Q: The target is a cupin domain-containing protein from Actinomycetota.

Target sequence: MGATLYELAPDAPETRMHMHFGAEEMFFVLSGRPLFRNQQGNEELAPGDFVFCPEGRAGLHTFSNPTEEPAQILAISAGSFPDVVAYPEHGYAWVATRDPDPELLARGGDPGIIARFEIPIE

Starting minibinder: SERIQRIARRLRDIARRLLNGEFDDEAFDELEDAFDEMRRALEAAGDRPAVKIRGEAPEIAVRSVQIFRRR

Backbone model:
Amino acid sequence: MGATLYELAPDAPETRMHMHFGAEEMFFVLSGRPLFRNQQGNEELAPGDFVFCPEGRAGLHTFSNPTEEPAQILAISAGSFPDVVAYPEHGYAWVATRDPDPELLARGGDPGIIARFEIPIE
Amino acid sequence: SERIQRIARRLRDIARRLLNGEFDDEAFDELEDAFDEMRRALEAAGDRPAVKIRGEAPEIAVRSVQIFRRR
């Protein structure tokens, strides 16, 4: 389990829309009004709001902050490794491990990403 | 549902304690337990796209960038 405080700058663009097949995520809005998007559409969040993103397509999501104020979101994740993280709008997925592979990381890879493969673009 | 909202309030209260400087293993264990309770409650509810739960604005006195990664 991990917890990370994310700060989204004013006018921050969308993160890459993604879903996890080995992890679940919860998001608590601490400040600001970030924009949450999933397959059901866009929704402005407010301080005190909570979002749960399950594994798979049900948890497909992205965040942005199309406002003049910063936003703070506490992300809490729980899951198993290896995890598969899919980016359907970009046509690829990653296989992630708990511990980084030092040789892949040294070649400019992301920490813990051991493979990349194509998926149908949506 | 009343169960899901109750668990979300518990999760928010635990997270608030962590962000306000209660950085001990007990608080993190409570967070993990509440997270697992929420997962089970959502599975029992059936079809579960990403779920948004409205709440009250938290009172947060302290900020941090990366709180922890366990395991």

All structures and binding outcomes here are computed predictions, not measurements.

What happens with leucine in place of the binder's Ala15, together with valine in place of Lys52?

A: Predicted binding is much stronger, and this becomes the working design. In the first helix, Ala15 only grazes target Leu74, whereas leucine reaches the target's Phe28, Phe50 and Ile76. On the binder's strand, valine gives up lysine's salt bridge to target Glu43 but still rests against that residue and target Leu45. Burying more hydrophobic surface plausibly explains the gain, though neither mutation can be credited separately.

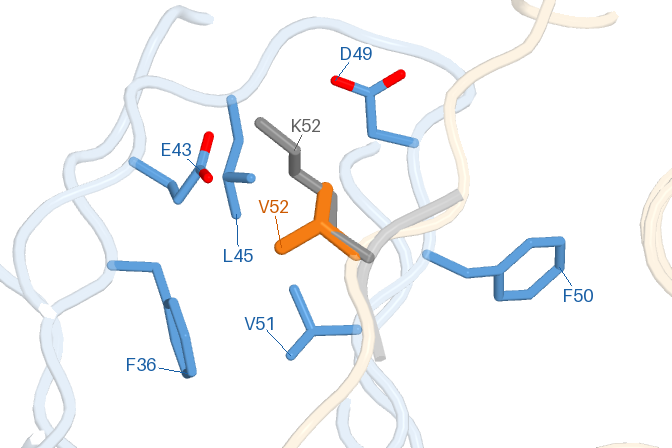
Valine (orange) in place of Lys52 (gray), with target residues including Glu43 and Leu45 in blue. Here and below, any dashes link polar atoms that lie close in one sampled model; the text goes by what most predictions agree on, which may be fewer bonds.

Q: What about aspartate in place of Arg70?

A: Predicted binding is essentially unchanged. This residue in the binder's tail loses its backbone hydrogen bond and close contact with target Met1, which suggests that the attachment contributes little. Arg70 stays.

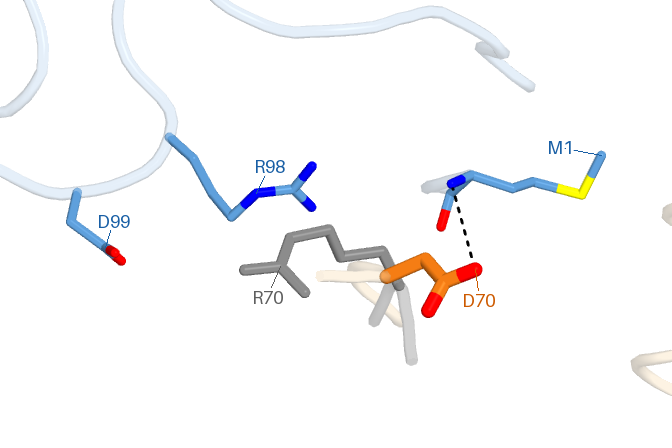
Aspartate in place of Arg70, with target Met1, Arg98 and Asp99.

Q: And tyrosine in place of Arg12, with alanine in place of Glu32?

A: This mutant scores below the working design and is set aside. In the first helix, tyrosine still lies against target Phe28 and Phe50, but lacks arginine's hydrogen bond to the backbone of target Gly48. In the second helix, alanine keeps the contact with target Met1. The missing bond may matter, although the pair leaves the cause open.

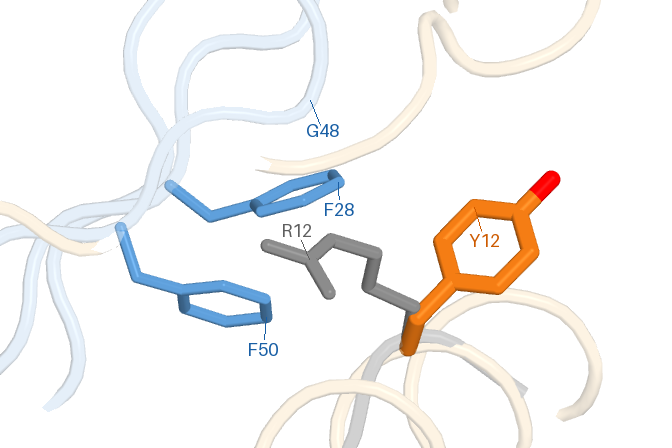
Tyrosine in place of Arg12, with target Phe28, Gly48 and Phe50.

Q: How does tyrosine in place of Ile67 fare?

A: It scores about level with the working design. Isoleucine in the tail only brushes target Ala3 and Thr4, while the larger ring settles against Thr4. That extra contact brings no evident benefit, and the mutation is not kept.

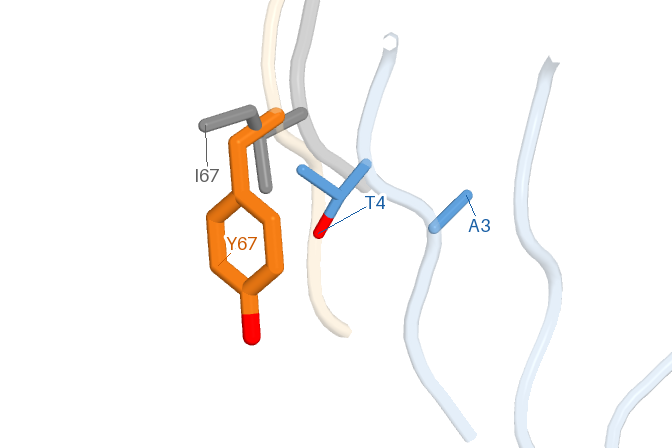
Tyrosine in place of Ile67, with target Ala3 and Thr4.

Q: What does isoleucine in place of Arg39 do?

A: It leaves predicted binding about the same. From the second helix, arginine forms a salt bridge with target Glu24 and touches target Phe52. Isoleucine only leans on Glu24, so the charge pair appears dispensable. The working design stays as it is.

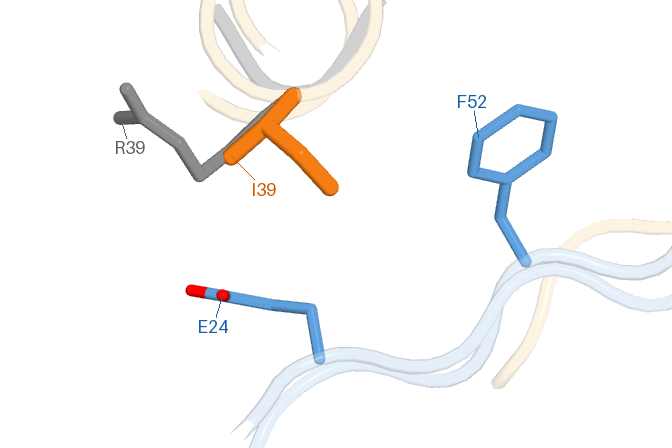
Isoleucine in place of Arg39, with target Glu24 and Phe52.

Q: And arginine in place of Leu15?

A: Predicted binding is far weaker, so leucine stays. The mutant cannot be placed reliably on the target, leaving its contacts unknown. Leucine sits among target Phe28, Phe50 and Ile76, and burying a charge in such oily surroundings would probably be costly.

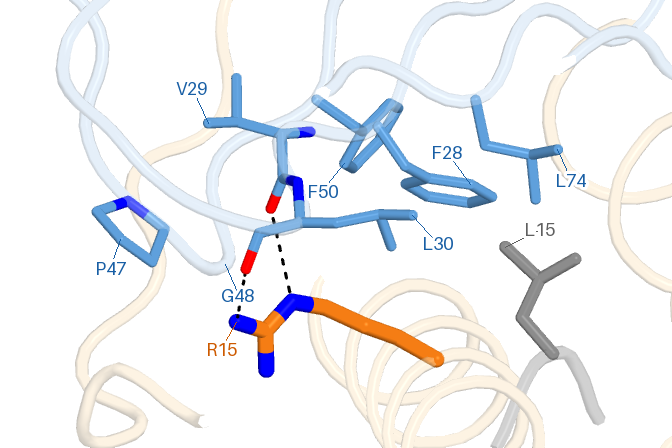
Arginine in place of Leu15, with target residues including Phe28, Phe50 and Leu74.

Q: What comes of tryptophan in place of Phe68?

A: There is no real change in predicted binding, and Phe68 is retained. This tail residue keeps touching target Ala3 and now reaches target Leu74, but loses its backbone hydrogen bond to Ala3. The gain and loss may cancel.

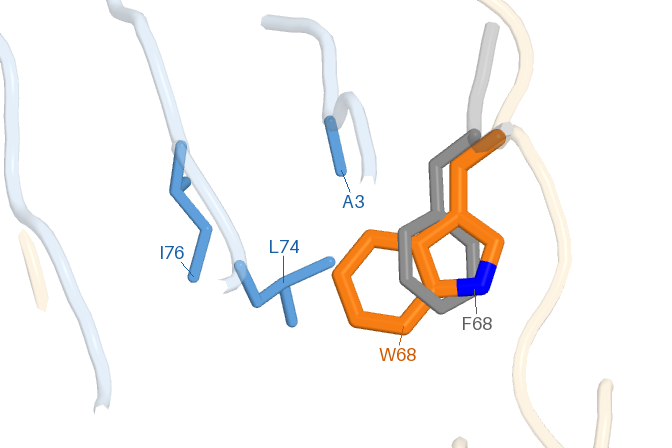
Tryptophan in place of Phe68, with target Ala3, Leu74 and Ile76.

Q: How about tyrosine in place of Leu19, plus methionine in place of Pro49?

A: The pair scores far below the working design and is dropped. Position 19, in the first helix, switches from target Leu74 to Leu30. In the loop before the binder's strand, methionine keeps proline's contact with target Gln40 and adds target Ala58. These contacts neither explain the large drop nor show which mutation causes it.

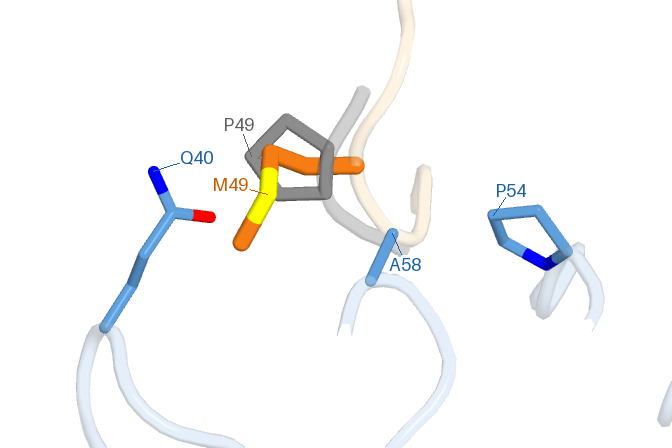
Methionine in place of Pro49, with target Gln40, Pro54 and Ala58.

Q: And phenylalanine in place of Leu19?

A: Predicted binding holds steady, and Leu19 stays. Phenylalanine meets target Leu74 just as leucine does. An aromatic ring therefore seems tolerated here, so the previous loss may trace to tyrosine's hydroxyl, to the methionine, or to their combination.

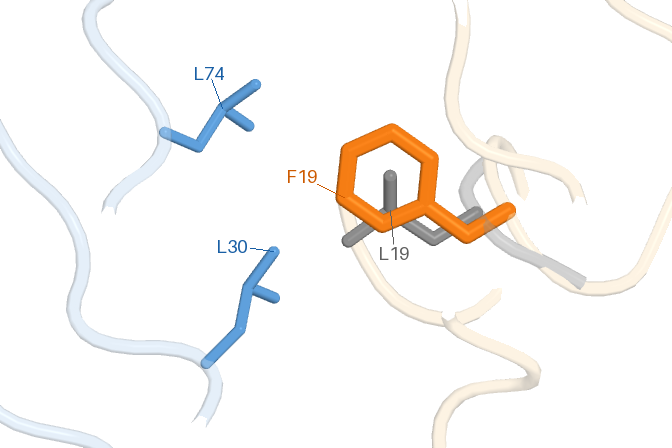
Phenylalanine in place of Leu19, with target Leu30 and Leu74.

Q: What does tyrosine in place of Arg12 do by itself?

A: Predicted binding is greatly reduced. Here tyrosine rests against target Gly48 without the hydrogen bond, and loses target Phe28 and Phe50. Arginine, which is kept, probably suits this spot because its long chain can lie along the rings while its tip bonds to the backbone. Both tyrosine mutants lack that bond, but the earlier one retains the ring contacts, perhaps explaining its milder loss.

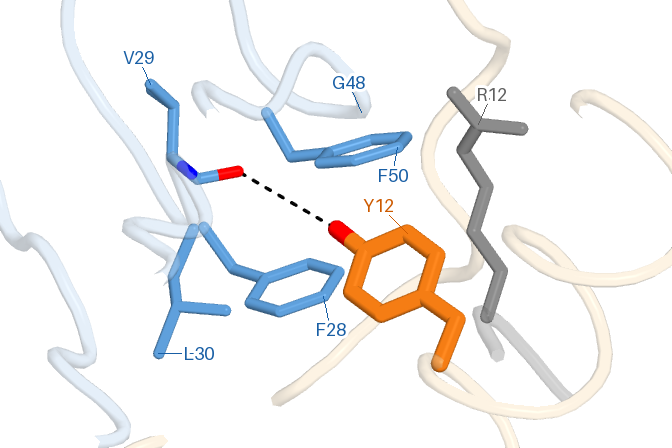
Tyrosine in place of Arg12, with target residues including Phe28, Gly48 and Phe50.

Q: What about glutamine in place of Glu32?

A: The mutant scores on a par with the working design and is not adopted. Both side chains touch target Met1, so the negative charge seems unnecessary for that contact.

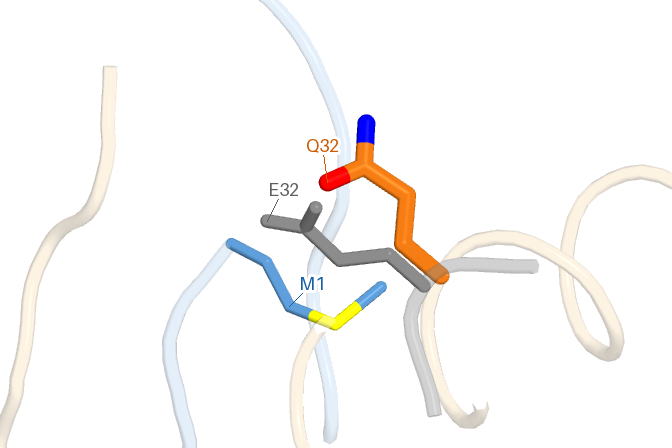
Glutamine in place of Glu32, with target Met1.

Q: And methionine in place of Val51?

A: Predicted binding is about the same, so valine remains. This strand residue holds target Phe52 through a hydrogen bond between backbones, which either side chain permits.

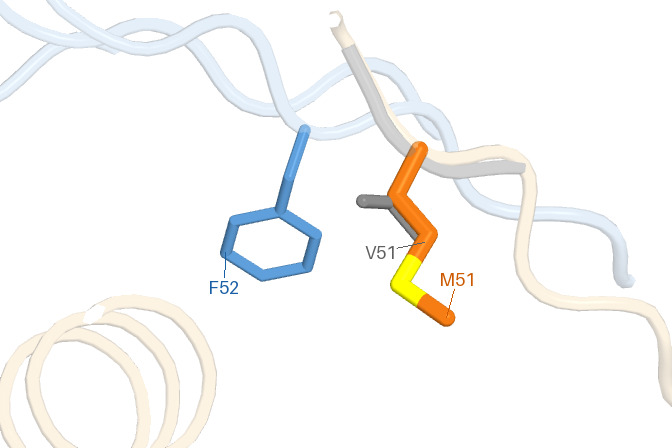
Methionine in place of Val51, with target Phe52.

Q: How does valine in place of Arg70 compare?

A: It makes no appreciable difference to predicted binding. Valine preserves both the backbone hydrogen bond and the contact with target Met1. Since aspartate loses them with the same outcome, this position looks permissive. Arg70 again stays.

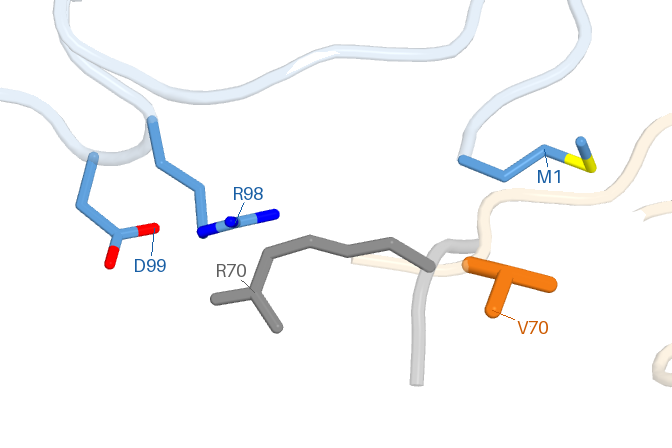
Valine in place of Arg70, with target Met1, Arg98 and Asp99.

Q: What follows from histidine in place of Arg54 and aspartate in place of Glu56?

A: Predicted binding is weaker, and neither is kept. In the loop after the strand, Arg54 forms salt bridges with target Glu43 and Asp49 and a hydrogen bond to the backbone of target Glu44. Histidine, shorter and mostly neutral, offers hydrogen bonds to Glu43 and Asp49 but misses the backbone. Position 56 goes from skimming the target to having no stable contact. The lost salt bridges are the likelier cause, though the mutations are not separated.

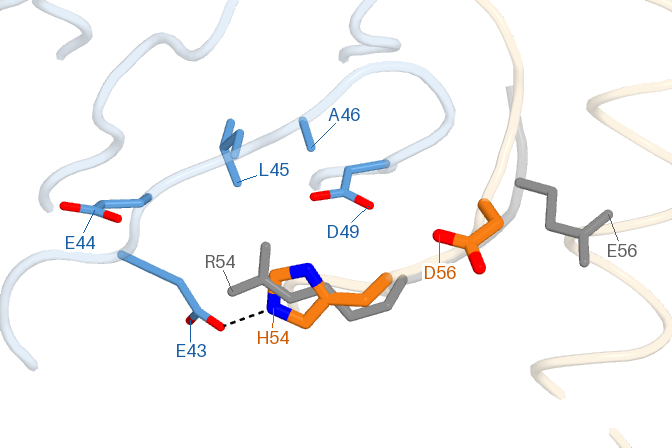
Histidine in place of Arg54 and aspartate in place of Glu56, with target residues including Glu43, Glu44 and Asp49.

Q: And methionine in place of Arg39?

A: Predicted binding is improved, and Met39 joins the working design. The salt bridge goes, but methionine keeps contact with target Glu24 and Phe52 and adds target Pro54. Its flexible, unbranched chain apparently reaches nonpolar surface that the shorter, branched isoleucine misses.

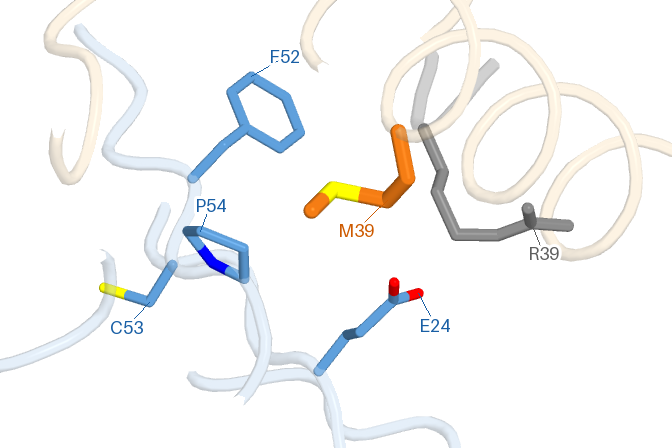
Methionine in place of Arg39, with target Glu24, Phe52, Cys53 and Pro54.

Q: What happens with proline in place of Ala50?

A: Predicted binding is effectively unchanged, so alanine stays. Just before the strand, Ala50 touches target Cys53 and shares a backbone hydrogen bond with target Ala58. Proline, which has no amide hydrogen to donate, loses both but meets target Phe36, possibly in compensation.

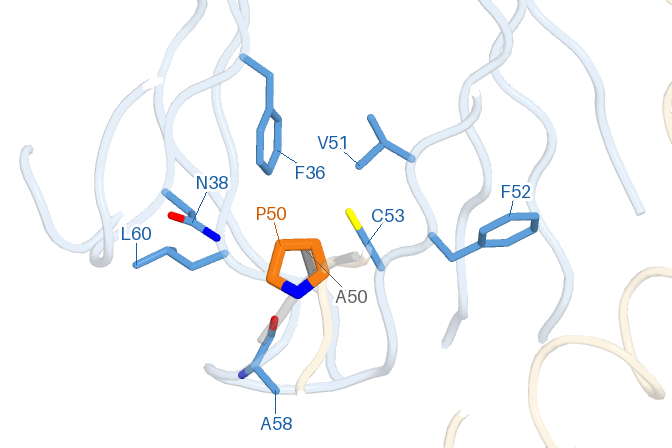
Proline in place of Ala50, with target residues including Phe36, Cys53 and Ala58.

Q: What about glutamate in place of Phe35, together with arginine in place of Ala57?

A: Predicted binding is reduced, and both mutations are discarded. From the second helix, Phe35 nestles against the target's Glu24, Glu25, Met26, Phe52, Ile76 and Ala78. Glutamate makes only glancing contact there and brings a negative charge near Glu24. In the loop after the strand, arginine keeps alanine's contact with target Pro47 and adds target Phe28, Leu30 and Gly48, with a hydrogen bond to the Leu30 backbone. Losing the buried ring probably outweighs those additions, although neither mutation is seen alone.

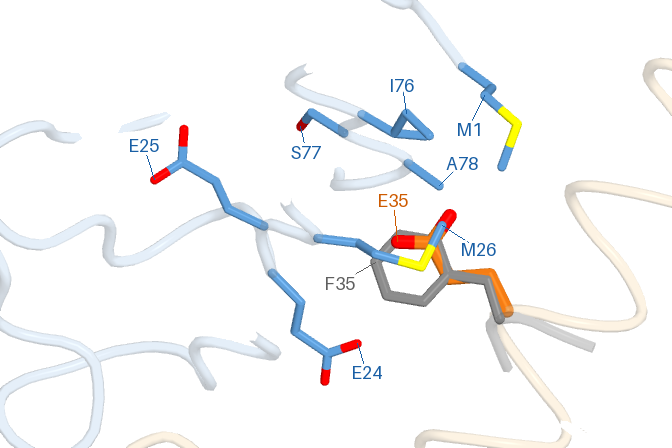
Glutamate in place of Phe35, with target residues including Glu24, Met26, Ile76 and Ala78.

Q: And glycine in place of Pro49?

A: This mutant scores above the working design and replaces it. Proline's contact with target Gln40 disappears, and glycine only grazes target Phe52, Pro54 and Ala58. The contacts do not explain the gain, though a more flexible loop might let the neighboring strand settle with less strain.

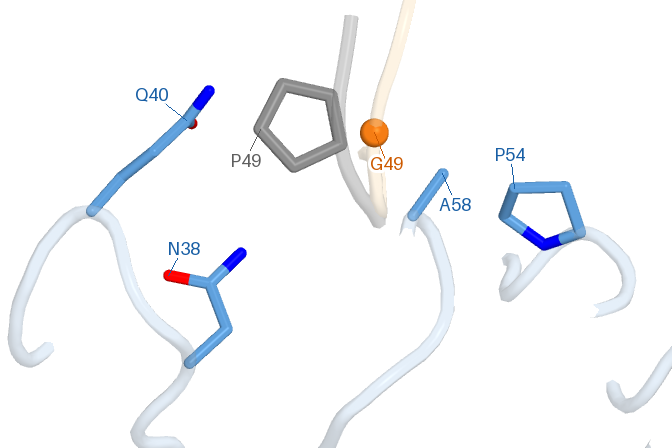
Glycine in place of Pro49, with target Asn38, Gln40, Pro54 and Ala58.

Q: How does tryptophan in place of Ile53 fare?

A: Predicted binding is weaker, so isoleucine stays. This strand residue keeps its backbone hydrogen bond to target Phe50, but its side chain moves from target Phe52 onto Phe50. Meanwhile, binder Ala8 loses target Phe50, and binder Arg12 loses both target Phe28 and its bond to the backbone of target Gly48. The bulky ring may crowd the first helix, at a cost that new loop contacts with target Pro47 do not repay.

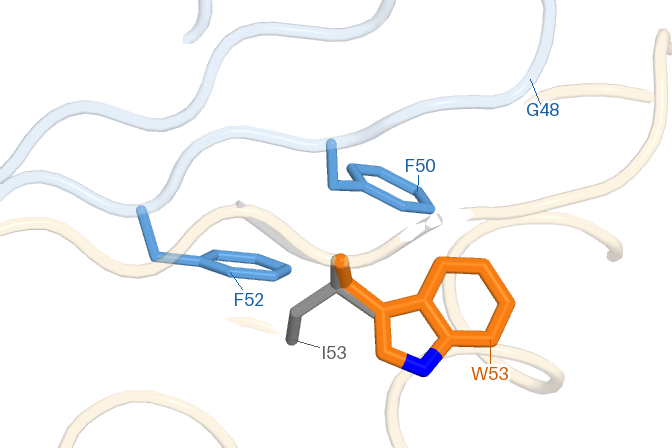
Tryptophan in place of Ile53, with target Gly48, Phe50 and Phe52.

Q: Which design comes out best overall?

A: It is the working design carrying Leu15, Met39, Gly49 and Val52. Its predicted binding is much stronger than that of the starting design, and its interface is modeled with confidence.

Final sequence: SERIQRIARRLRDILRRLLNGEFDDEAFDELEDAFDEMMRALEAAGDRGAVVIRGEAPEIAVRSVQIFRRR

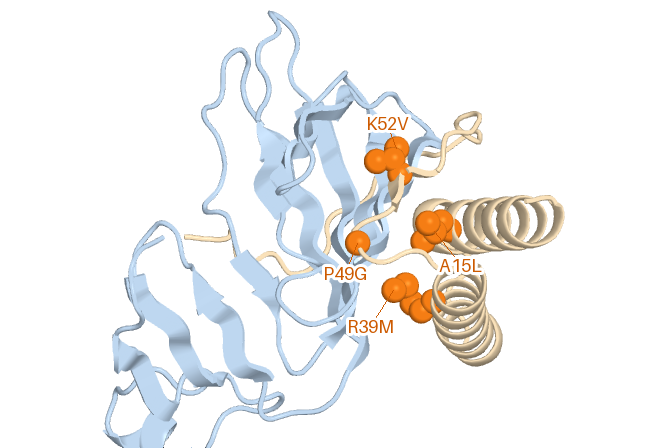
The final complex, with the target in pale blue, the binder in pale orange and the side chains that differ from the start as orange spheres.

Q: What does this target want from a binder?

A: The predictions favor nonpolar side chains covering the target's Met26, Phe28, Phe50, Phe52 and Ile76. On the binder's helices, that means leucine at 15, phenylalanine at 35 and a flexible methionine at 39. They also favor a short strand at binder positions 51 to 53, bonded backbone to backbone with target Phe50 and Phe52, with a moderately sized isoleucine at 53 and glycine shortly before the strand at 49.

Arginine appears useful at two binder positions: at 12 it lies along the aromatic rings and bonds to the backbone of target Gly48, and at 54 it pairs with target Glu43 and Asp49.

The predictions argue against arginine at 15, tyrosine at 12 and tryptophan at 53. Glutamate at 35, histidine at 54, and tyrosine at 19 with methionine at 49 also look unfavorable, though that evidence comes from double mutants. The single mutations tried at binder positions 32, 50 and 51 and in the tail make little difference to predicted binding.